# A nanobody against a DUF1330 domain

The starting design is a 123-residue nanobody set against a DUF1330 domain-containing protein from the PVC group of bacteria. Its structures and the effects of every replacement come from computer prediction, not from measurement.

Target sequence: MGGIDIAQYRGDNFKGLGYPPLKTWEDKRGGEALAAYILVRVELTDPEQYKKYTQETPAVIAQYGGKFIVRGGPIENMEGPEETARIVILEFPTMDDAKRFYHSEEYQRVRLLREGAAQVQLFAIDGYKG

Starting nanobody: QVQLQESGGGLVQAGGSLRLTCALSERDFDVDYLGWFRQPPGKEREFVASLYQDNGYTHYTDSVKGRFTISRDNAENTLYLQMNSLKTEDTAVYYCAAGLSYRRFKRGKPDYWGQGTQVTVSS

Co-folded model of the target and the binder:
């Protein structure tokens, strides 16, 4: 009923009083979840072993709604120290999807394939709505 | 294991052309970068050309730009280096190479090497 005048709503076609209180504030304008990104810097130490990992990851990433938007592409260094790592950027529909991917049994099993084969920095970050 | 096998080297006169071929195993297909390096007599192995498999981007060392072309035939699982307008300073052992890291590749540290094929350019 939130701010609706009962007298105004009174009528044969009364609908406002029965409004679920559930046009909740969670349904705020622009309330769709933002895309999230997993950024990865990879310094390879055993490329042959690491390749086994890279062969398995696309299927698991896709299972959680993710996609590659950068996968080891060429790097043009513009400022500061040269970036020496292989860079991967994944896009997920939401931060929760990114977290479910990373903590999933499927990914954690695949992740073992890269143990000892690279030094990895990996983190998830929210997208920018603007 | 990734396997790379070069062929097509030989003796050629300056100004001539030669096409090097590198046969790739199925496992080579999953690497991000393919390329060619060369080792001139008495010198360190040096970068010649690379190809990024996802979108076909190529890069060449300055001394070969406009004369050499790297390309790939996916149906035959083969990498090529077309070398035109050859010069005596192009004399070297040429190596096919593959890897996952762009920067390591450019710095002469690809993940996999072929065995090499000799190219000799006579005046």
């Amino acid at each position: 009923m939130g701010g609706i005048d009962i007298a105004q709503y009174r009528g044969d076609n009364f609908k406002g009083l029965g409004y679920p209180p559930l046009k909740t504030w969670e349904d705020k304008r622009g309330g769709e979840a933002l895309a999230a990104y997993i950024l990865v810097r990879v310094e390879l130490t055993d490329p042959e072993q690491y390749k086994k990992y890279t062969q398995e990851t696309p299927a698991v990433i896709a299972q959680y709604g993710g996609k590659f938007i950068v996968r080891g592409g060429p790097i043009e260094n513009m400022e500061g120290p040269e970036e020496t790592a292989r860079i991967v950027i994944l896009e997920f529909p939401t931060m929760d999807d990114a977290k479910r991917f990373y903590h999933s049994e499927e990914y954690q099993r695949v992740r073992l394939l890269r143990e000892g084969a690279a030094q990895v920095q990996l983190f998830a970050i929210d997208g920018y709505k603007g | 294991q990734v396997q790379l096998q070069e062929s097509g080297g030989g003796l050629v006169q300056a100004g001539g052309s030669l096409r090097l071929t590198c046969a790739l195993s199925e496992r080579d297909f999953d690497v991000d970068y393919l390329g060619w390096f060369r080792q001139p007599p008495g010198k360190e192995r040096e970068f010649v050309a690379s190809l990024y498999q996802d979108n076909g981007y190529t890069h060449y060392t300055d001394s070969v730009k406009g004369r050499f072309t790297i390309s790939r035939d996916n149906a035959e699982n083969t990498l090529y280096l077309q070398m035109n307008s050859l010069k005596t300073e192009d004399t070297a052992v040429y190596y096919c190479a593959a890897g996952l890291s762009y920067r390591r590749f450019k710095r002469g540290k690809p993940d996999y090497w072929g065995q090499g094929t000799q190219v000799t350019v006579s005046s």

Residues are numbered sequentially along each chain, with no antibody numbering scheme. The binder's Tyr33 in CDR1 and Tyr52 in CDR2 lie against a target loop formed by Gly72, Gly73 and Pro74. In CDR3, Leu100 rests on the target's Leu44 and helical Lys51, while Tyr102 reaches Pro74 and Ile75. Salt bridges join the binder's Asp32 to the target's Arg86, and its Arg103 and Arg107 to Glu82.

Each mutant carries one replacement in the binder and is compared with the parent, the best design up to that point.

## Around the glycine-proline loop

Where does the Tyr52→Arg mutant stand relative to the parent in predicted binding? Far behind. The tyrosine lies across the target's Gly72, Gly73 and Pro74 and hydrogen-bonds to the Arg71 backbone. With arginine, the model cannot place the binder reliably. Glycines leave the backbone exposed for a flat ring to cover, a job that a flexible, charged chain probably does poorly.

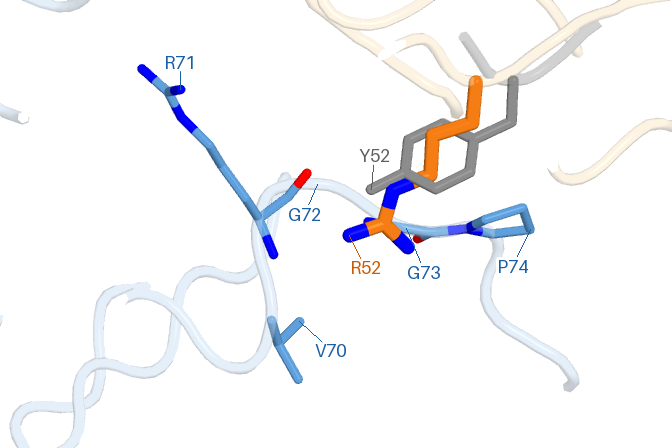
Tyr52→Arg beside the target's Arg71, Gly72, Gly73 and Pro74, with the old side chain in gray, the new one in orange and target residues in blue. These views use one predicted model apiece and draw its polar contacts as dashes; some don't hold up in repeat predictions, and the text doesn't count them.

Would swapping the parent for Tyr102→Met improve predicted binding? No, it is a lateral move. Methionine keeps this CDR3 position against the target's Pro74 but lets go of Ile75. Elsewhere, the binder's Arg104 and Tyr112 pick up contacts with Leu44 and Lys51 respectively, while its Asp30 loses a hydrogen bond to Gln55 and its Arg107 loses the Glu82 salt bridge. These shifts may roughly cancel.

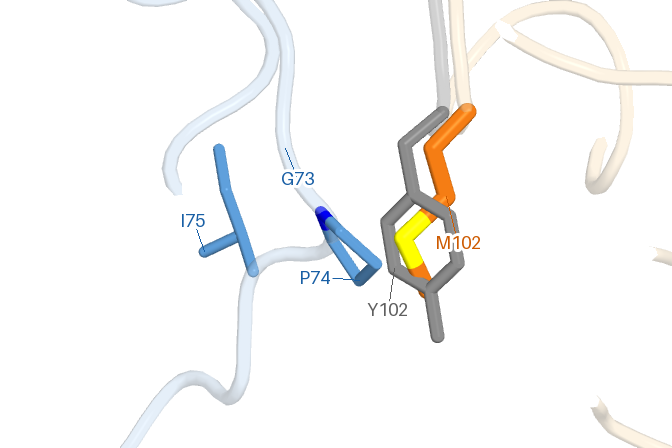
Tyr102→Met with the target's Gly73, Pro74 and Ile75.

Does the model expect a gain, a loss or no change from Tyr33→Glu? A large loss. The tyrosine hydrogen-bonds to the backbone of the target's Gly72 and Gly73 and leans on Gly72 and Pro74. The mutant has no dependable binding pose. Glutamate offers no ring to cover the proline and normally cannot donate a hydrogen bond, and either shortcoming could contribute.

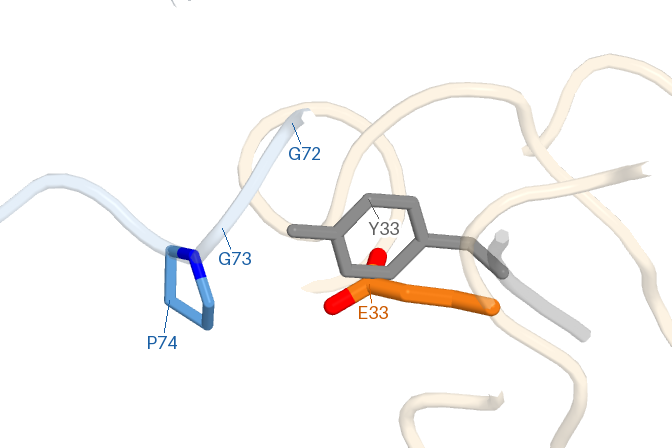
Tyr33→Glu next to the target's Gly72, Gly73 and Pro74.

## CDR3 and the target's helical face

Is predicted binding stronger or weaker with Tyr112→Phe? Stronger, and this mutant becomes the parent. At the end of CDR3, the tyrosine only grazes the target's Pro47, Glu48 and Lys51, whereas phenylalanine settles against Pro47 and Glu48. Removing the hydroxyl plausibly lets the ring sit closer to the helix. The gain comes even though the binder's Asp30 loses touch with Gln55.

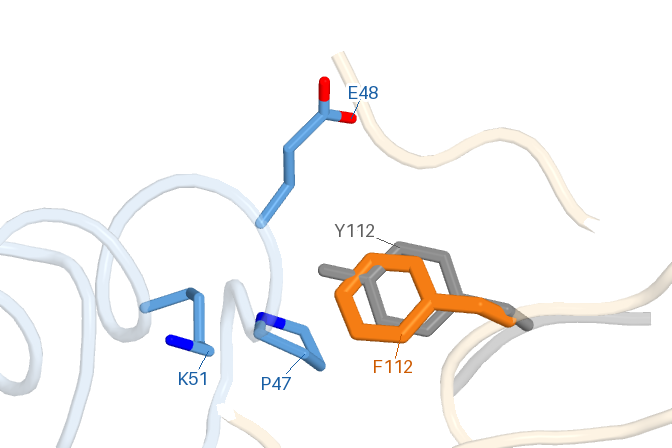
Tyr112→Phe with the target's Pro47, Glu48 and Lys51.

Is modelled binding worse or better with Leu100→Met? Neither, so leucine stays. In the current parent, it touches the target's Lys51 and makes a backbone hydrogen bond to Arg86. Methionine keeps both and also reaches Leu44, Pro47 and Tyr50. The wider reach brings no clear benefit, perhaps because a flexible chain gives up freedom of movement when it packs.

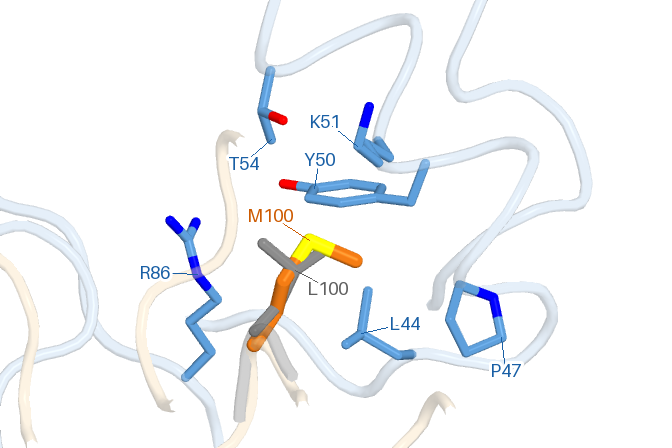
Leu100→Met among the target's Leu44, Pro47, Tyr50, Lys51 and Arg86.

Does Leu100→Phe strengthen predicted binding? Yes, and it joins Phe112 in the new parent. The backbone hydrogen bond to the target's Arg86 disappears, but the ring now nestles among Leu44, Tyr50, Lys51, Thr54 and Arg86. Lysine and arginine have long hydrocarbon stems, so this hollow can be greasier than its charges suggest. A broad, rigid ring seems to fill it better than leucine or methionine.

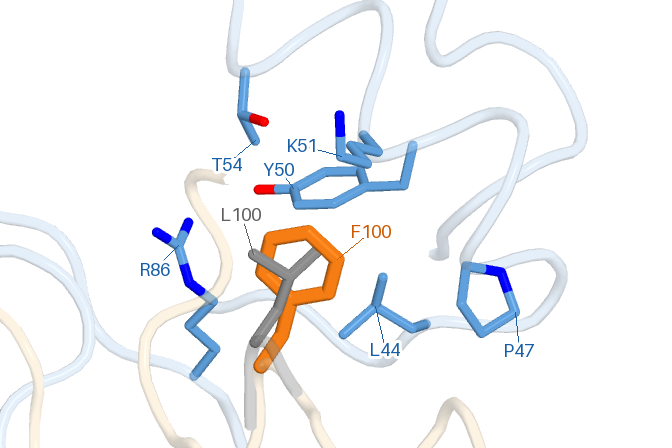
Leu100→Phe among the target's Leu44, Tyr50, Lys51, Thr54 and Arg86.

How does Phe100→Tyr compare with the parent in the prediction? They are about level. Tyrosine retains the packing against the target's Leu44, Tyr50, Lys51 and Arg86 but gives up Thr54. Its hydroxyl finds no steady hydrogen-bond partner on the target, which suggests that the shared ring does the useful work.

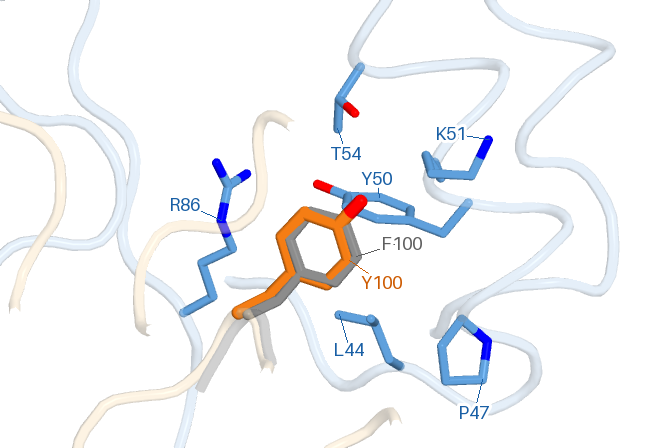
Phe100→Tyr with the target's Leu44, Tyr50, Lys51, Thr54 and Arg86.

Would trading the parent for Phe100→Trp be a computed improvement? No, it is a sideways step. Tryptophan keeps all of phenylalanine's target partners and adds Pro47. The binder's Asp32 also meets Gly72, and its Ser101 hydrogen-bonds to the Thr84 backbone. The hollow appears to accept a larger ring without rewarding it, and Phe100 remains.

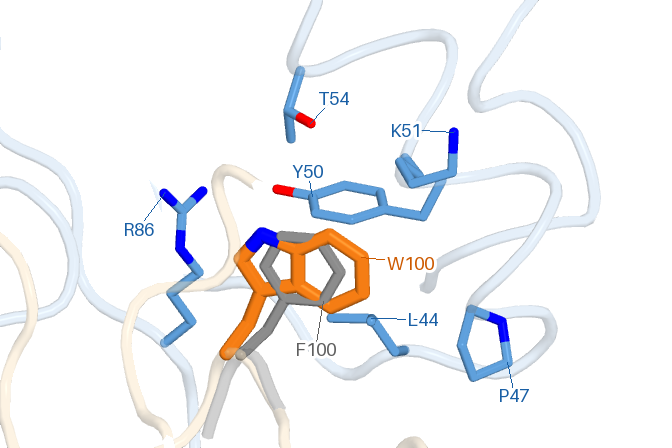
Phe100→Trp with the target's Leu44, Pro47, Tyr50, Lys51, Thr54 and Arg86.

## The loops around Pro74 and Glu82

Is Arg103→Asn a predicted gain, a loss or no change? Essentially no change. The arginine in CDR3 forms a salt bridge with the target's Glu82 and packs against Glu82 and Thr84. The shorter, neutral asparagine still touches Glu82 and hydrogen-bonds to the Glu83 backbone. That bond may compensate, or the salt bridge may contribute little, as is common where water competes for surface charges.

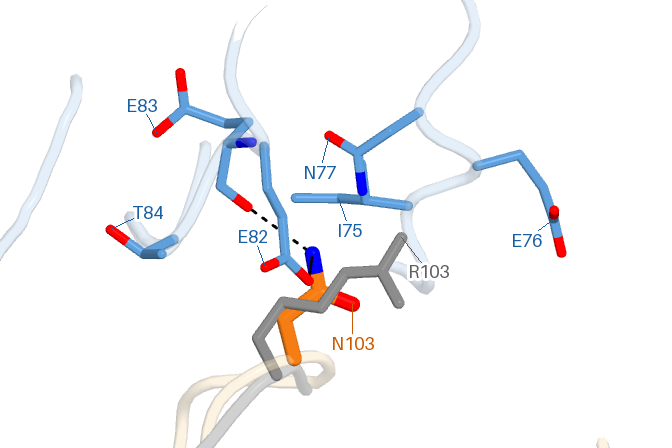
Arg103→Asn near the target's Glu82, Glu83 and Thr84.

Is Tyr33→His expected to bind more strongly or more weakly? More strongly, so His33 is carried forward. Histidine keeps the contact with the target's Pro74 and the hydrogen bond to the Gly72 backbone, but drops the one to Gly73. Meanwhile, the binder's Asp32 gains contact with Gly72, Ser101 bonds to the Thr84 backbone, and Arg103 packs against Ile75. Unlike glutamate, histidine preserves a ring and a hydrogen-bond donor, and its smaller size may let its neighbours draw closer.

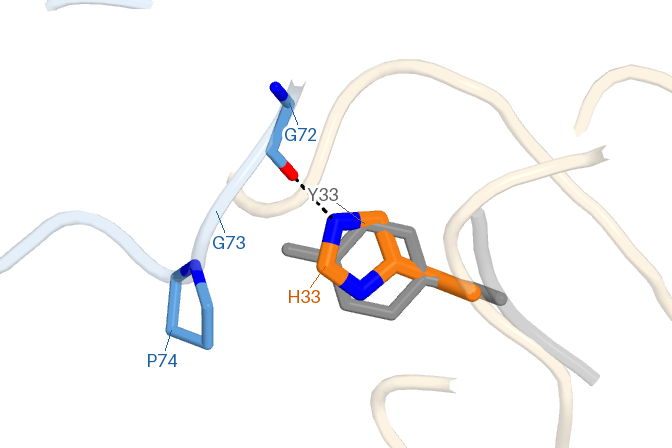
Tyr33→His beside the target's Gly72, Gly73 and Pro74.

Does Tyr57→Ile make predicted binding worse or better? It stays about the same. This CDR2 tyrosine rests on the target's Pro74, while isoleucine makes no lasting contact. The binder's His59 takes up contact with Pro74 and His33 meets Gly73, so nearby rings may make up for the missing one. The parent keeps Tyr57.

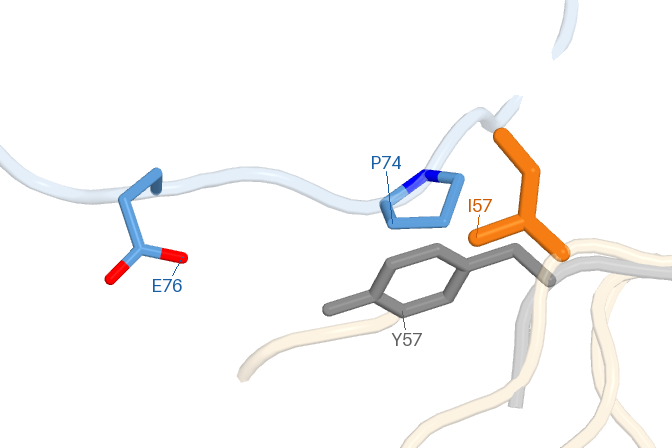
Tyr57→Ile with the target's Pro74 and Glu76.

Does Tyr52→Asp strengthen binding in the model? No, it weakens it greatly. Aspartate still touches the target's Pro74, but the cover over Gly72 and Gly73 is gone, as is the hydrogen bond to the Arg71 backbone. Since arginine also fares badly here, the sign of the charge is unlikely to be the explanation. The loop more probably needs tyrosine's uncharged, flat surface, its hydrogen bond, or both.

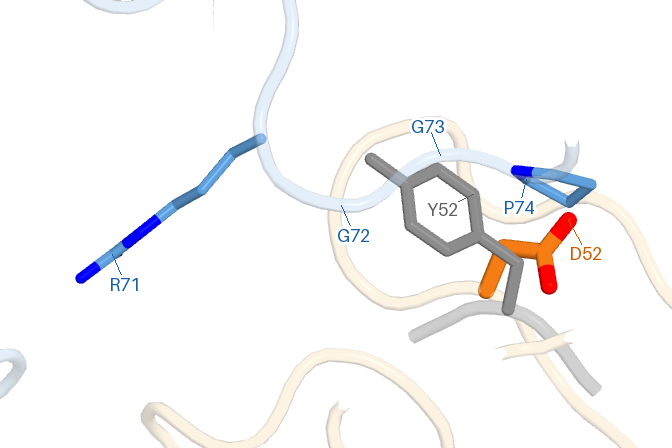
Tyr52→Asp with the target's Arg71, Gly72, Gly73 and Pro74.

## CDR3 and CDR1 across the site

Where does Phe100→Leu stand in predicted binding, now that the parent carries His33? Far behind. Leucine touches the target's Leu44 and Arg86 and restores the backbone hydrogen bond to Arg86, but loses Tyr50, Lys51 and Thr54. The binder's Asp32 also slips off Gly72. The restored bond appears to be a poor substitute for a ring against the helix, in agreement with the earlier comparison of these residues.

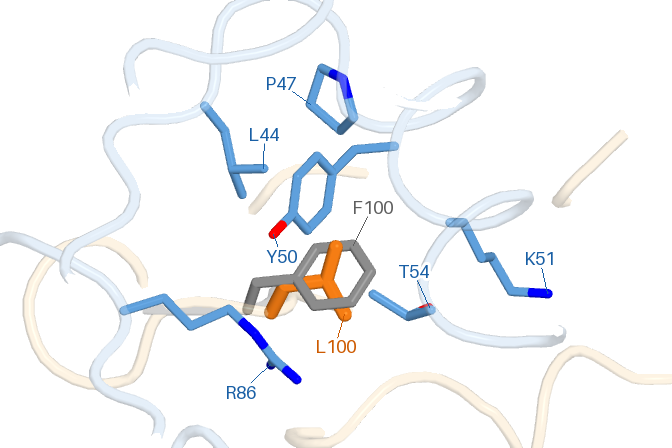
Phe100→Leu among the target's Leu44, Tyr50, Lys51, Thr54 and Arg86.

Would adopting Tyr102→Glu improve predicted binding? No, it is a setback. Glutamate stays against the target's Pro74 but exchanges packing on Ile75 for a hydrogen bond to its backbone. The binder's Arg103 also loses its packing against Ile75 and Glu83. Methionine gives up Ile75 at no clear cost in an earlier parent, so the likelier problem is a negative charge on a nonpolar patch close to acidic target residues.

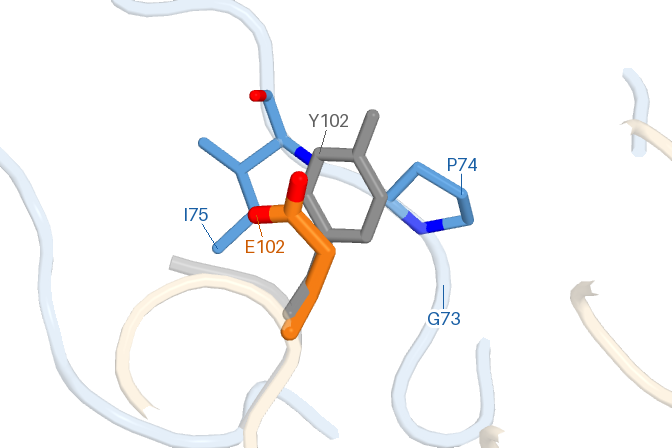
Tyr102→Glu with the target's Gly73, Pro74 and Ile75.

Does Phe112→Ser bring a modelled gain, a loss or no change? A loss. The ring lies on the target's Pro47 and Glu48, whereas serine holds no steady contact, and the binder's Val31 comes away from Lys51 too. Serine is probably too small and polar to cover this part of the helix. Together with the tyrosine comparison, this points to close nonpolar packing as what the position supplies.

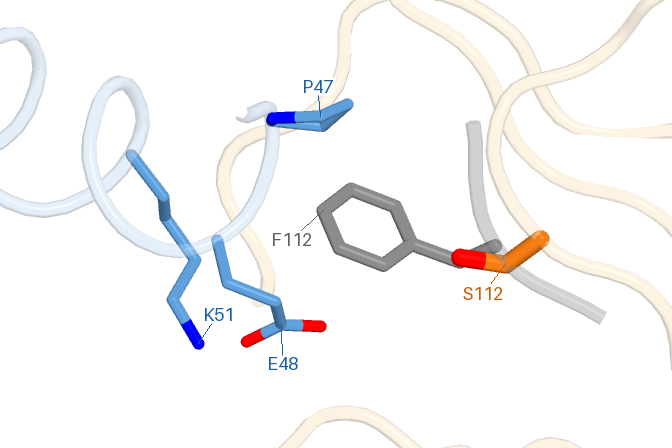
Phe112→Ser with the target's Pro47, Glu48 and Lys51.

Is predicted binding stronger or weaker with Asp30→Tyr? The two designs are about equal. By now, this CDR1 aspartate hydrogen-bonds to the target's Thr54 and forms a salt bridge with Arg71. Tyrosine replaces both with packing against Arg71, while the binder's Val31 loses contact with Lys51. A ring lying on arginine may be a fair exchange for the charge pair.

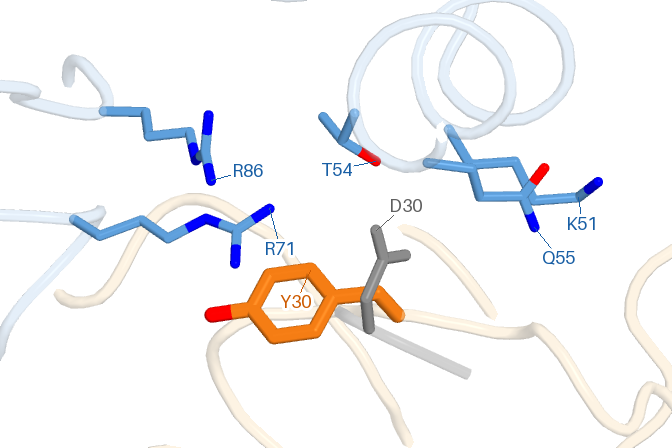
Asp30→Tyr near the target's Lys51, Thr54 and Arg71.

Is computed binding worse or better with Arg103→Tyr? Neither, as it hardly moves. Tyrosine keeps the packing on the target's Glu82 and Thr84, but gives up the Glu82 salt bridge, the hydrogen bond to the Ile75 backbone, and packing on Ile75 and Glu83. With asparagine also tolerated, the arginine's many contacts seem to overstate its importance.

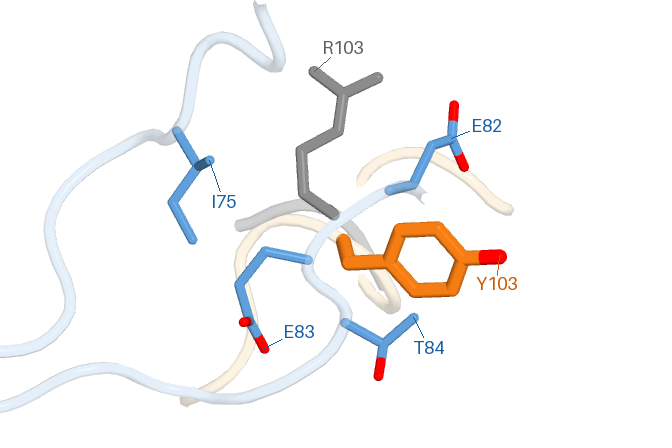
Arg103→Tyr with the target's Ile75, Glu82, Glu83 and Thr84.

Does Asp30→Pro strengthen predicted binding? No, it stays much the same. Proline gives up the hydrogen bond to the target's Thr54 and the salt bridge to Arg71, and rests on Lys51 and Gln55 instead. The binder's framework residue Gln1 gains contact with Glu48. That such different side chains perform alike suggests a permissive position, and the parent keeps its aspartate.

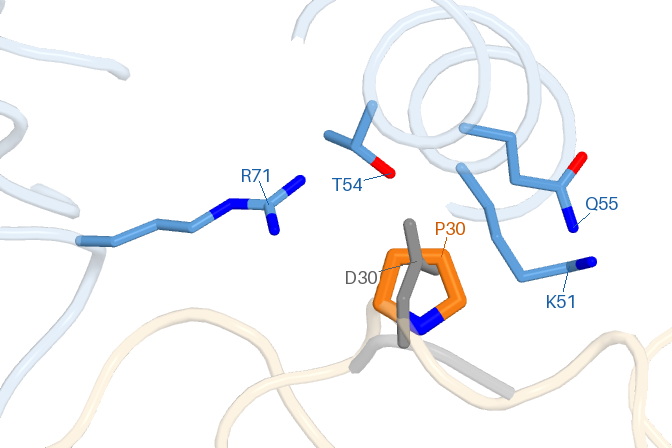
Asp30→Pro with the target's Lys51, Thr54, Gln55 and Arg71.

## What the target wants from a binder

The best design carries Tyr33→His, Leu100→Phe and Tyr112→Phe. It is predicted to bind far better than the starting nanobody, and its interface is modelled with confidence.

Final nanobody: QVQLQESGGGLVQAGGSLRLTCALSERDFDVDHLGWFRQPPGKEREFVASLYQDNGYTHYTDSVKGRFTISRDNAENTLYLQMNSLKTEDTAVYYCAAGFSYRRFKRGKPDFWGQGTQVTVSS

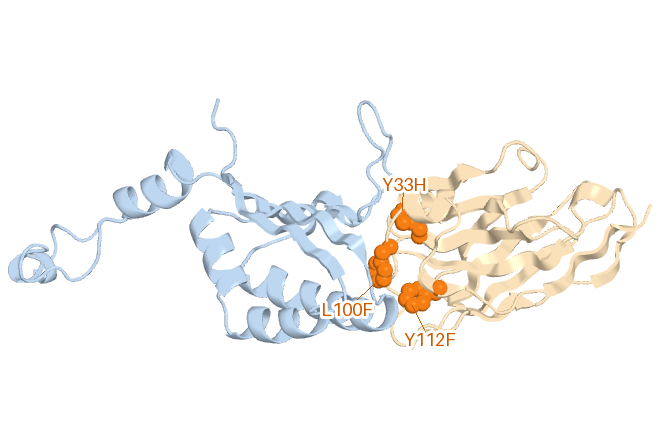
The whole final complex, with the target in pale blue, the binder in pale orange and the side chains that differ from the start as orange spheres.

The predictions favor rings on two patches of the target. On the helical face, binder position 100 needs an aromatic side chain in the hollow lined by Leu44, Tyr50, Lys51, Thr54 and Arg86. Phenylalanine is sufficient, with tyrosine and tryptophan about equal to it. At binder position 112, phenylalanine suits the target's Pro47 and Glu48 better than tyrosine or serine.

On the target loop from Arg71 to Ile75, the predictions favor rings that can also hydrogen-bond to the backbone: histidine at binder position 33 and tyrosine at 52. Position 102 accepts tyrosine or methionine against Pro74. Binder positions 30, 57 and 103 tolerate the replacements tried, including those that remove a salt bridge.

The choices to avoid, according to the predictions, are glutamate at binder positions 33 and 102, arginine or aspartate at 52, leucine in place of the ring at 100, and a small polar side chain such as serine at 112.